The most distinctive residue of this site was a loop tryptophan lying just ahead of the CGPC motif of the target, a protein-disulfide reductase from Aquirufa. The binder was a 65-residue minibinder. All structures and binding outcomes here were computed predictions; none was measured.

Target sequence: MKSIFLTGLLFISLTSFAKTGEGDGIEFFHGSFKQALAKAKKENKLIFFDAYTSWCGPCKVLKTKVFPDKELGEYMNAKFISIGVDMEAGEGPQLANMYPVEGYPTLMFMDASGKVKKKVLGLPRGGAKELLTVAKTVK

Starting binder: DDFYEFYEYYYYYFPSESFARRLARKKMKKDPKLKKEFYRLYRKAKEDPTPKNMYEFYKFVEKVR

Modelled complex:
């Protein structure tokens, strides 16, 4: 009795990582803050830091109504490594000590060393258009 | 929509506990009932983050700052 083992290679589709095409808006980096800084340095980009909490209502509006904007996303993705940090989870409490905030959301524009160049407190009244205008002032 | 409605009630941000506590420190030090109310409203907003509950905490902090 010779058992023929058919080694069926299961081709695991990479479809679970297809983030492109859904990303008309800002593309968020899914690593640590240290990794975001390293990526920003490598790519000669700035940092866009969304300091939020999971329970913050204005933070949810920002994510659903502002960050998906196509024109904002095109500019931000070209100029920034964007990272969202829950300031109450994971590395968030340590980052909250380094970058104290008055409230949520706080949107910070940083250089690749993590130096804050501009800060926006709260949901921009003019939505994505206002946030884009602000982002264009950051060098 | 939700973005417009939220502007009506809450100034488009929620204060951090540490910052709100610093703003109200002098009055809360003088009146322990204000300190109790601070944490009651903060906890209510955090546990049930409706625009109404968040606005109540914001209004309290503005009143006692």
């Amino acid at each position: 009795m010779k058992s023929i083992f058919l080694t069926g290679l299961l081709f695991i589709s990479l479809t679970s990582f297809a983030k492109t095409g859904e990303g008309d808006g800002i593309e968020f980096f899914h690593g640590s803050f240290k990794q975001a800084l390293a990526k920003a340095k490598k790519e000669n980009k700035l940092i866009f830091f969304d300091a939020y909490t999971s329970w913050c209502g204005p933070c949810k509006v920002l994510k659903t109504k502002v960050f998906p904007d196509k024109e904002l996303g095109e500019y931000m993705n070209a100029k920034f490594i964007s990272i969202g940090v829950d300031m109450e989870a994971g590395e968030g409490p340590q980052l909250a000590n380094m970058y104290p905030v008055e409230g949520y959301p706080t949107l910070m524009f940083m250089d690749a060393s993590g130096k804050v160049k501009k800060k926006v407190l709260g949901l921009p009244r003019g939505g994505a258009k206002e946030l884009l205008t602000v982002a264009k002032t950051v060098k | 929509d939700d973005f417009y409605e939220f502007y009506e009630y809450y100034y488009y941000y929620f204060p951090s506990e540490s910052f709100a506590r610093r703003l109200a420190r002098k009055k809360m030090k003088k009146d322990p009932k204000l300190k109790k109310e601070f944490y009651r409203l903060y906890r209510k907003a955090k546990e049930d983050p409706t625009p109404k509950n968040m606005y109540e905490f914001y209004k309290f902090v503005e009143k006692v700052r």

In the starting model, a binder loop lay along the target, with backbone hydrogen bonds from Y12 to target L123, F14 to target Y104, and S16 to target E102. Binder F14, K46 and P49 rested against the tryptophan, target W55. Each design was compared with the parent sequence, meaning the best binder up to that point. Residues below are the binder's unless marked as the target's.

## Design 1: F3Y+P15F

F3Y+P15F gave a poorer predicted binder, with no reliable placement on the target. F3, in helix 1, had made no lasting contact, and loop residue P15 had only grazed target E102 and G103, so lost contacts did not explain the result.

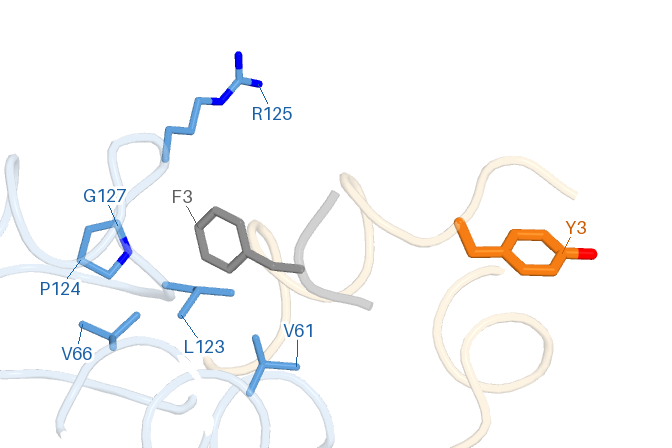
F3Y overlaid on the parent pose near target V61, L123 and R125, with the old side chain gray, the new one orange and target residues blue. In every panel, a dashed line is a polar contact in that particular model; the text counts only contacts that most of the models share.

## Design 2: Y7A+K46Q

Y7A+K46Q was computed to be neutral and was not kept. Position 7 had no steady contact either way. Q46, in helix 3, still lay against target W55 and replaced the salt bridge to target E88 with a hydrogen bond, while Y42 also reached the tryptophan. A charge at position 46 therefore seemed dispensable.

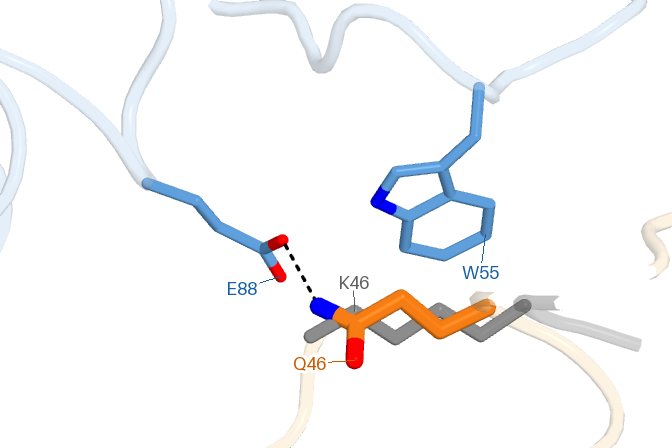
K46Q beside target W55 and E88.

## Design 3: F3V+S16H

The predicted effect of F3V+S16H was negative, and the binding mode became uncertain. F3 had been uninvolved, whereas S16 had hydrogen bonded to the backbone of target V101 and E102 and touched target Y104. Histidine may have been too bulky for so close an approach.

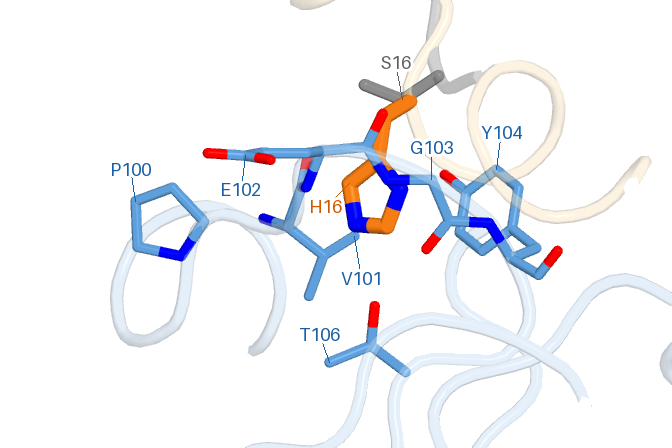
S16H overlaid on the parent pose near target V101, E102 and Y104.

## Design 4: F3Y+Y12F

F3Y+Y12F left predicted binding about level, and the parent sequence stayed. Y3 made no stable contact. F12 preserved the backbone bond to target L123 and the packing against target L123 and R125, suggesting that the hydroxyl mattered little. Tolerance of F3Y here pointed to P15F as the likelier problem in design 1.

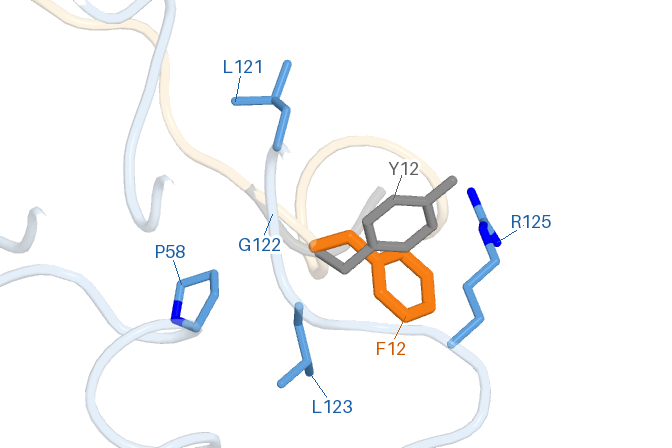
Y12F beside target L123 and R125.

## Design 5: Y7R+F14I+F19N+K46Y

Y7R+F14I+F19N+K46Y was predicted to destabilize the complex, and no dependable pose emerged. Although Y7 had been free, F14 and K46 had both met target W55, K46 had paired with target E88, and F19 had leaned on target E102. With so much altered, no single change could be blamed.

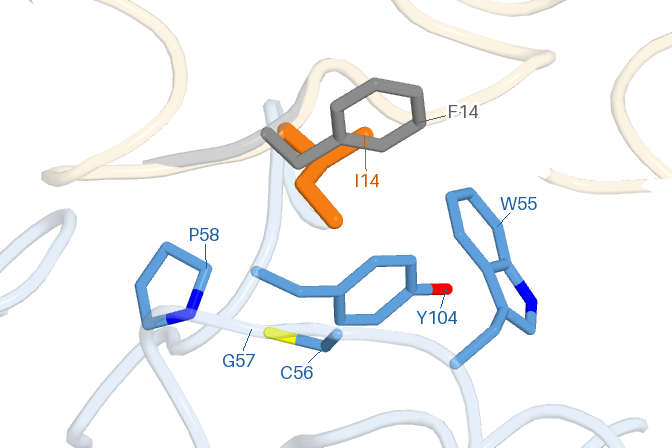
F14I beside target W55, C56, P58 and Y104.

## Design 6: Y7N+F14G

Y7N+F14G was computed to be unfavorable, leaving the binder's position unresolved. Y7 had no steady contact to lose. Glycine removed the ring that had lain against target W55, and it may also have loosened the backbone that bonded to target Y104.

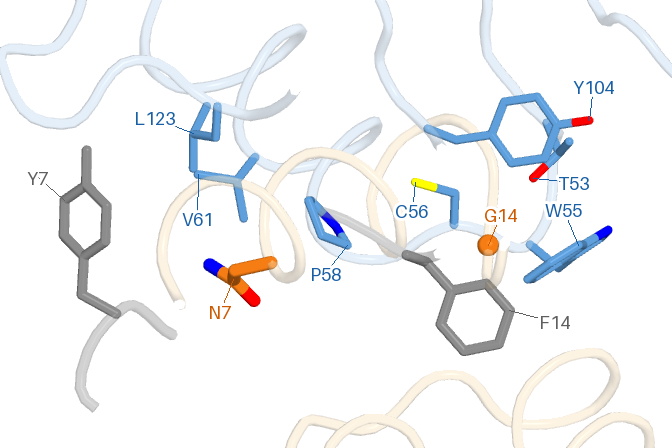
F14G and Y7N overlaid on the parent pose near target W55, P58 and Y104.

## Design 7: E8D+Y12S+F14I+S18R

E8D+Y12S+F14I+S18R was a better predicted binder and became the parent sequence. D8 gained a salt bridge to target R125. S12 gave up the tyrosine's packing but held the backbone bond to target L123. I14 retained the contacts with target W55 and Y104 and added target C56 and P58, so its branched side chain may have suited that hydrophobic patch.

R18, in helix 2, formed new hydrogen bonds to target N97 and the backbone of target A96. Elsewhere, Y7 settled against target G57 and P58, and Y42 against target W55. The credit belonged to the whole set, especially as F14I had also been part of the unfavorable design 5.

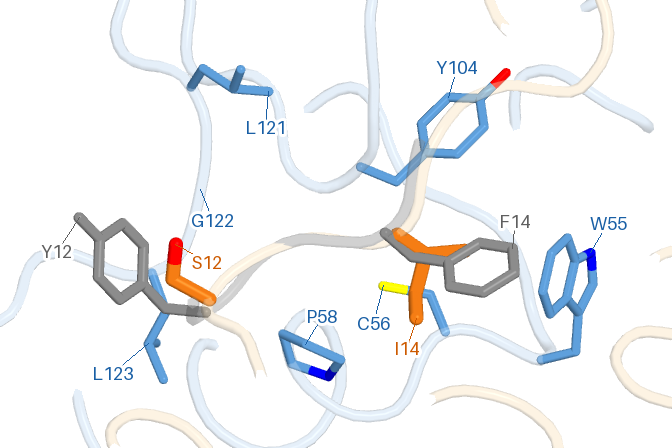
Y12S and F14I beside target W55, C56, P58, Y104 and L123.

## Design 8: Y13T+K46Y

The predicted effect of Y13T+K46Y was strongly negative, and the binder could not be placed with confidence. Y13 had rested on target L121, which threonine may have been too short to reach. Tyrosine at 46 could not reproduce the salt bridge to target E88 and perhaps fitted poorly beside target W55.

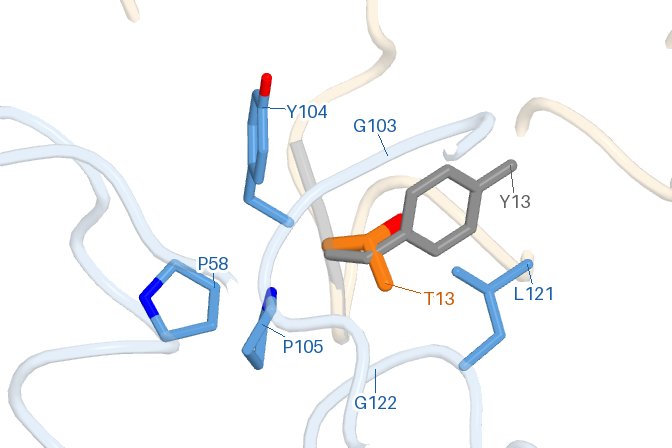
Y13T near target G103, L121 and G122.

## Design 9: S12I+K46H

S12I+K46H made a poorer predicted binder with an uncertain pose. Serine, tyrosine and phenylalanine at 12 had all supported the backbone bond to target L123, which β-branched isoleucine might have strained. Alternatively, histidine at 46 may have lacked the flexible reach of lysine or glutamine toward target E88.

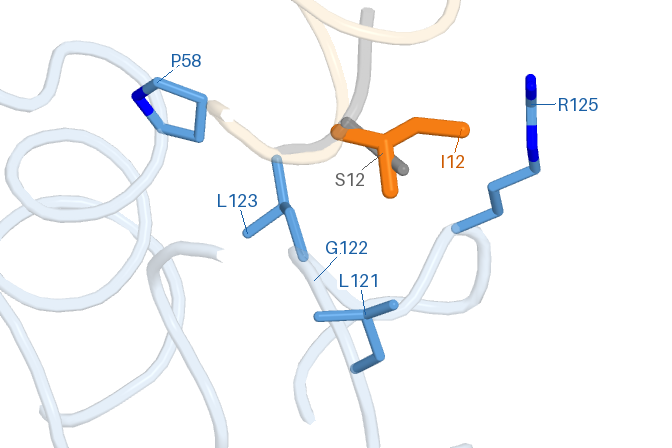
S12I near target G122, L123 and R125.

## Design 10: Y4R+R18Y+A45E+P49L

Y4R+R18Y+A45E+P49L was computed to be highly unfavorable and yielded no trustworthy complex. Y4 had contacted target L123 and G127, and R18 had bonded to target A96 and N97. P49 had sat against target W55, which A45 just brushed. Lost packing, lost hydrogen bonds or a new charge beside the tryptophan could each have contributed.

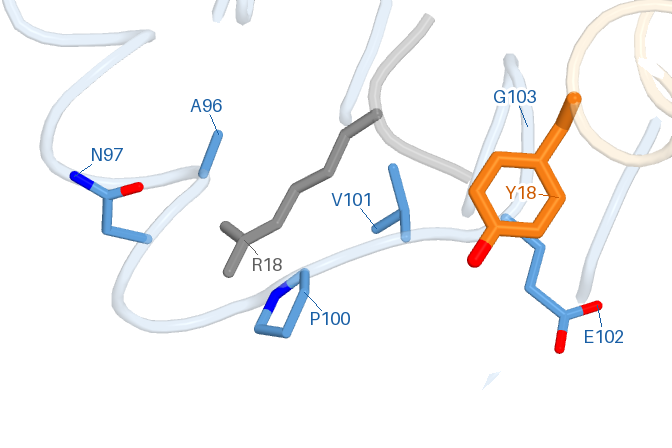
R18Y overlaid on the parent pose near target A96, N97 and P100.

## Design 11: Y7D+I14Y

Y7D+I14Y was predicted to destabilize the complex, and the pose shifted. D7 lost the tyrosine's contacts with target G57, P58 and V61. Y14 held on to target W55 and Y104 but, like the original phenylalanine, missed target C56 and P58. M54 also left target G57. An added bond from S16 to the backbone of target E102 apparently did not offset the thinner packing.

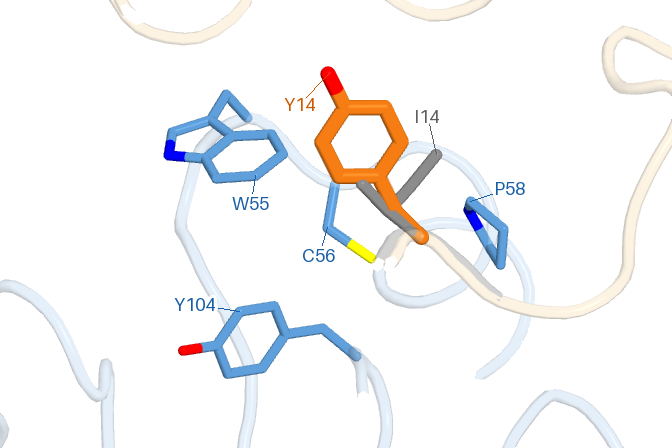
I14Y beside target W55, C56, P58 and Y104.

## Design 12: Y13M+P15N

Y13M+P15N was a much poorer predicted binder, without a well-defined pose. Methionine replaced the ring lying on target L121, and asparagine replaced a proline that had only skimmed target E102 and G103. As in design 8, a large drop accompanied the loss of Y13, though neither design isolated it.

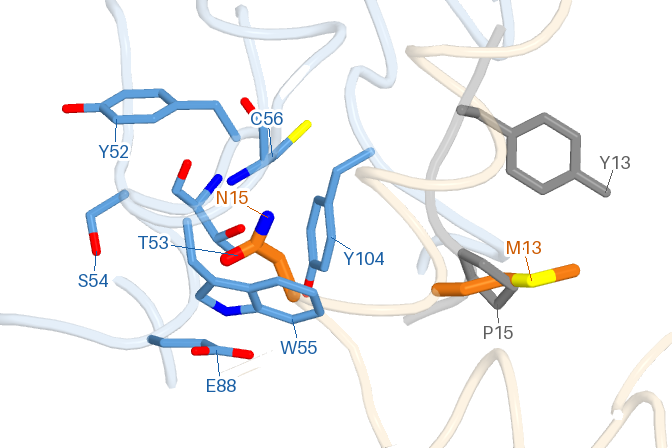
Y13M and P15N overlaid on the parent pose, with target W55, E88 and Y104.

## Design 13: Y7L+F19K

For Y7L+F19K the predicted effect was negative, and the placement was unreliable. Y7 had covered target G57, P58 and V61, while F19 had lain against target E102. Lysine might have paired with that glutamate, but any such attraction apparently failed to make up for removing the rings.

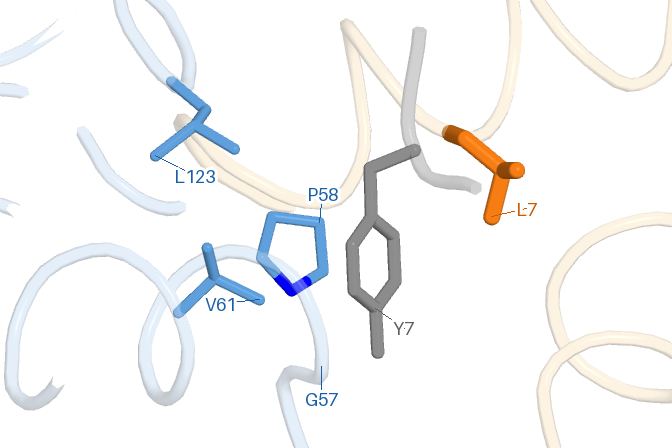
Y7L overlaid on the parent pose near target G57, P58 and V61.

## Design 14: F6Y+A20V

F6Y+A20V was computed to be favorable and was carried forward. Neither position, in helices 1 and 2 respectively, made steady contact with the target before or after. R18 even lost its bond to target A96, and M54 its contact with target G57. The contacts did not explain the gain; an effect on the binder's own fold was one possibility.

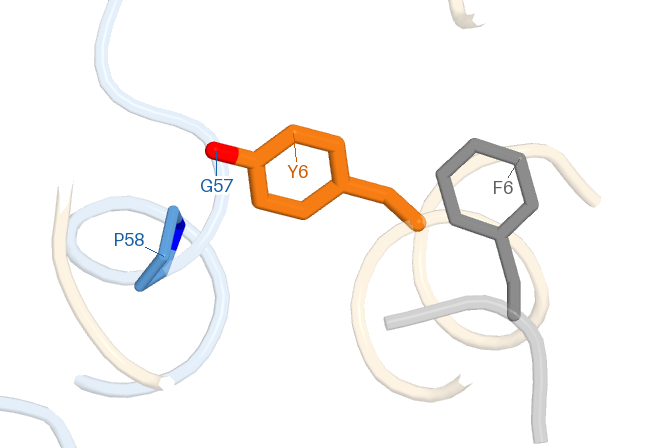
F6Y near target G57 and P58, with the old binder overlaid on the new pose.

## Design 15: F3W+S16D+R18E+F19G

F3W+S16D+R18E+F19G was predicted to destabilize the complex severely, with no clear binding mode. F3 had been uninvolved, but S16 had bonded to target V101 and E102, R18 had bonded to target N97, and F19 had covered target E102. New acidic groups near that glutamate may have been repelled, and glycine may have weakened helix 2.

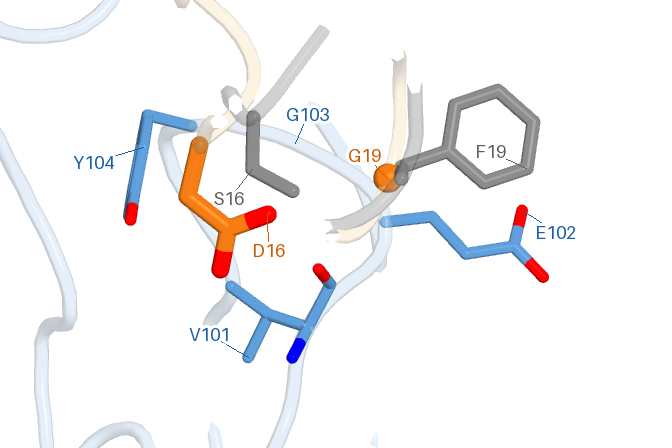
S16D and F19G overlaid on the parent pose near target V101, E102 and Y104.

## Design 16: P15Y+M54Q

P15Y+M54Q was predicted to stabilize the complex, and both changes entered the parent sequence. Y15 packed against target E102, which proline had scarcely reached. In helix 4, Q54 traded methionine's packing on target W55 for hydrogen bonds to the backbone of target W55 and G57, a role well suited to an amide.

Y11 also gained contact with target P58, and Y13 with target G122. Less helpfully, Y42 lost a hydrogen bond to target E88, and E17 came near that like charge. Given design 1, the value of a ring at 15 may have depended on its hydroxyl or the surrounding sequence, or M54Q may have supplied the gain.

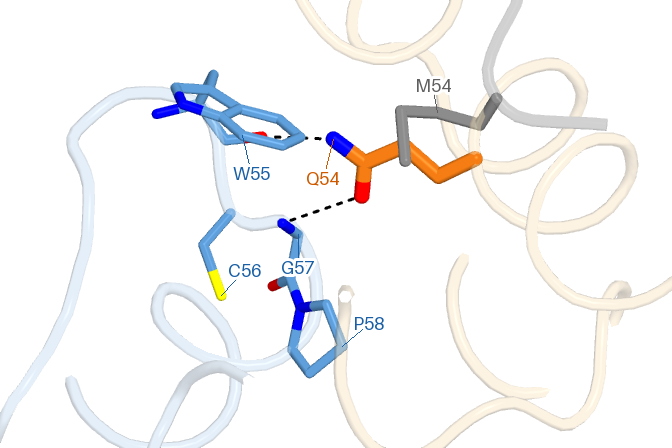
M54Q beside target W55, C56, G57 and P58.

## Design 17: Y10L+Y15R+Y42F+Q54I

Y10L+Y15R+Y42F+Q54I gave a far poorer predicted binder that could not be positioned reliably. Y10 had only grazed target R125, while Y15 had met target E102 and Y42 target W55. Isoleucine could not make glutamine's side-chain bonds to target W55 and G57, a plausible cause that was not tested alone.

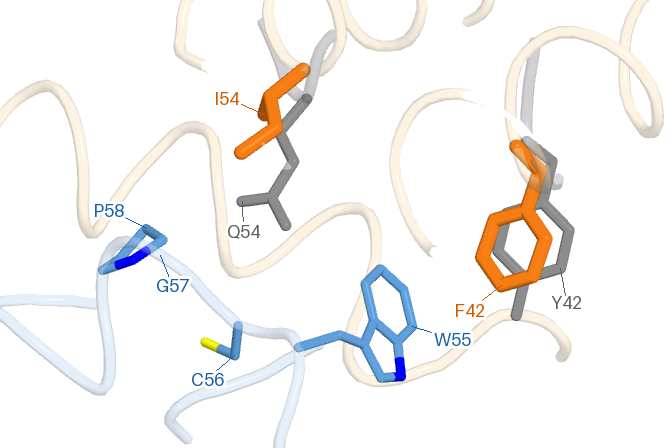
Q54I and Y42F overlaid on the parent pose near target W55 and G57.

## The resulting binder

Design 16 was the best overall, carrying F6Y+E8D+Y12S+F14I+P15Y+S18R+A20V+M54Q. It was a far better predicted binder than the start, with a confidently modelled interface.

Final binder: DDFYEYYDYYYSYIYSERFVRRLARKKMKKDPKLKKEFYRLYRKAKEDPTPKNQYEFYKFVEKVR

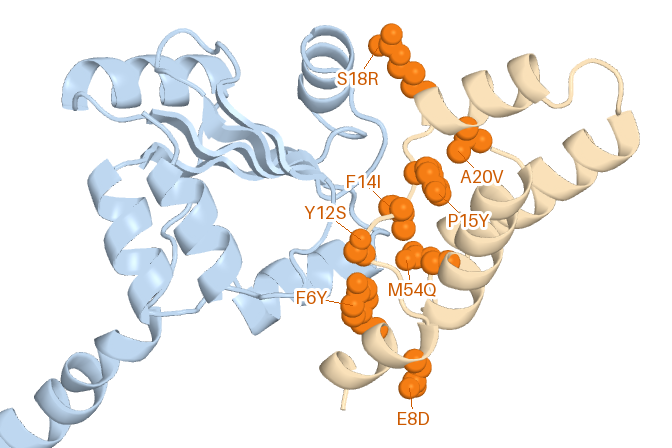
The whole final complex, with the target pale blue, the binder pale orange and side chains that differ from the start as orange spheres.

The predictions favored a binder loop whose backbone at positions 12, 14 and 16 bonded to target L123, Y104 and E102. Serine or an aromatic residue served at 12. The best design had tyrosine at 13 against target L121, isoleucine at 14 against target W55 and C56, and a small serine at 16. Rings at 15 and 19 covered target E102, which also formed a salt bridge with R65. Around target W55, the favored arrangement combined Y42 and P49 with a flexible polar residue at 46 that reached target E88, and a glutamine at 54 that bonded to the target backbone.

The predictions disfavored designs with rings at 46, glycine or tyrosine at 14, histidine or aspartate at 16, or no aromatic residue at 13 or 19. Replacing Y7 also fared poorly once it had engaged the target. Because every design combined changes, these preferences for single positions remained inferences.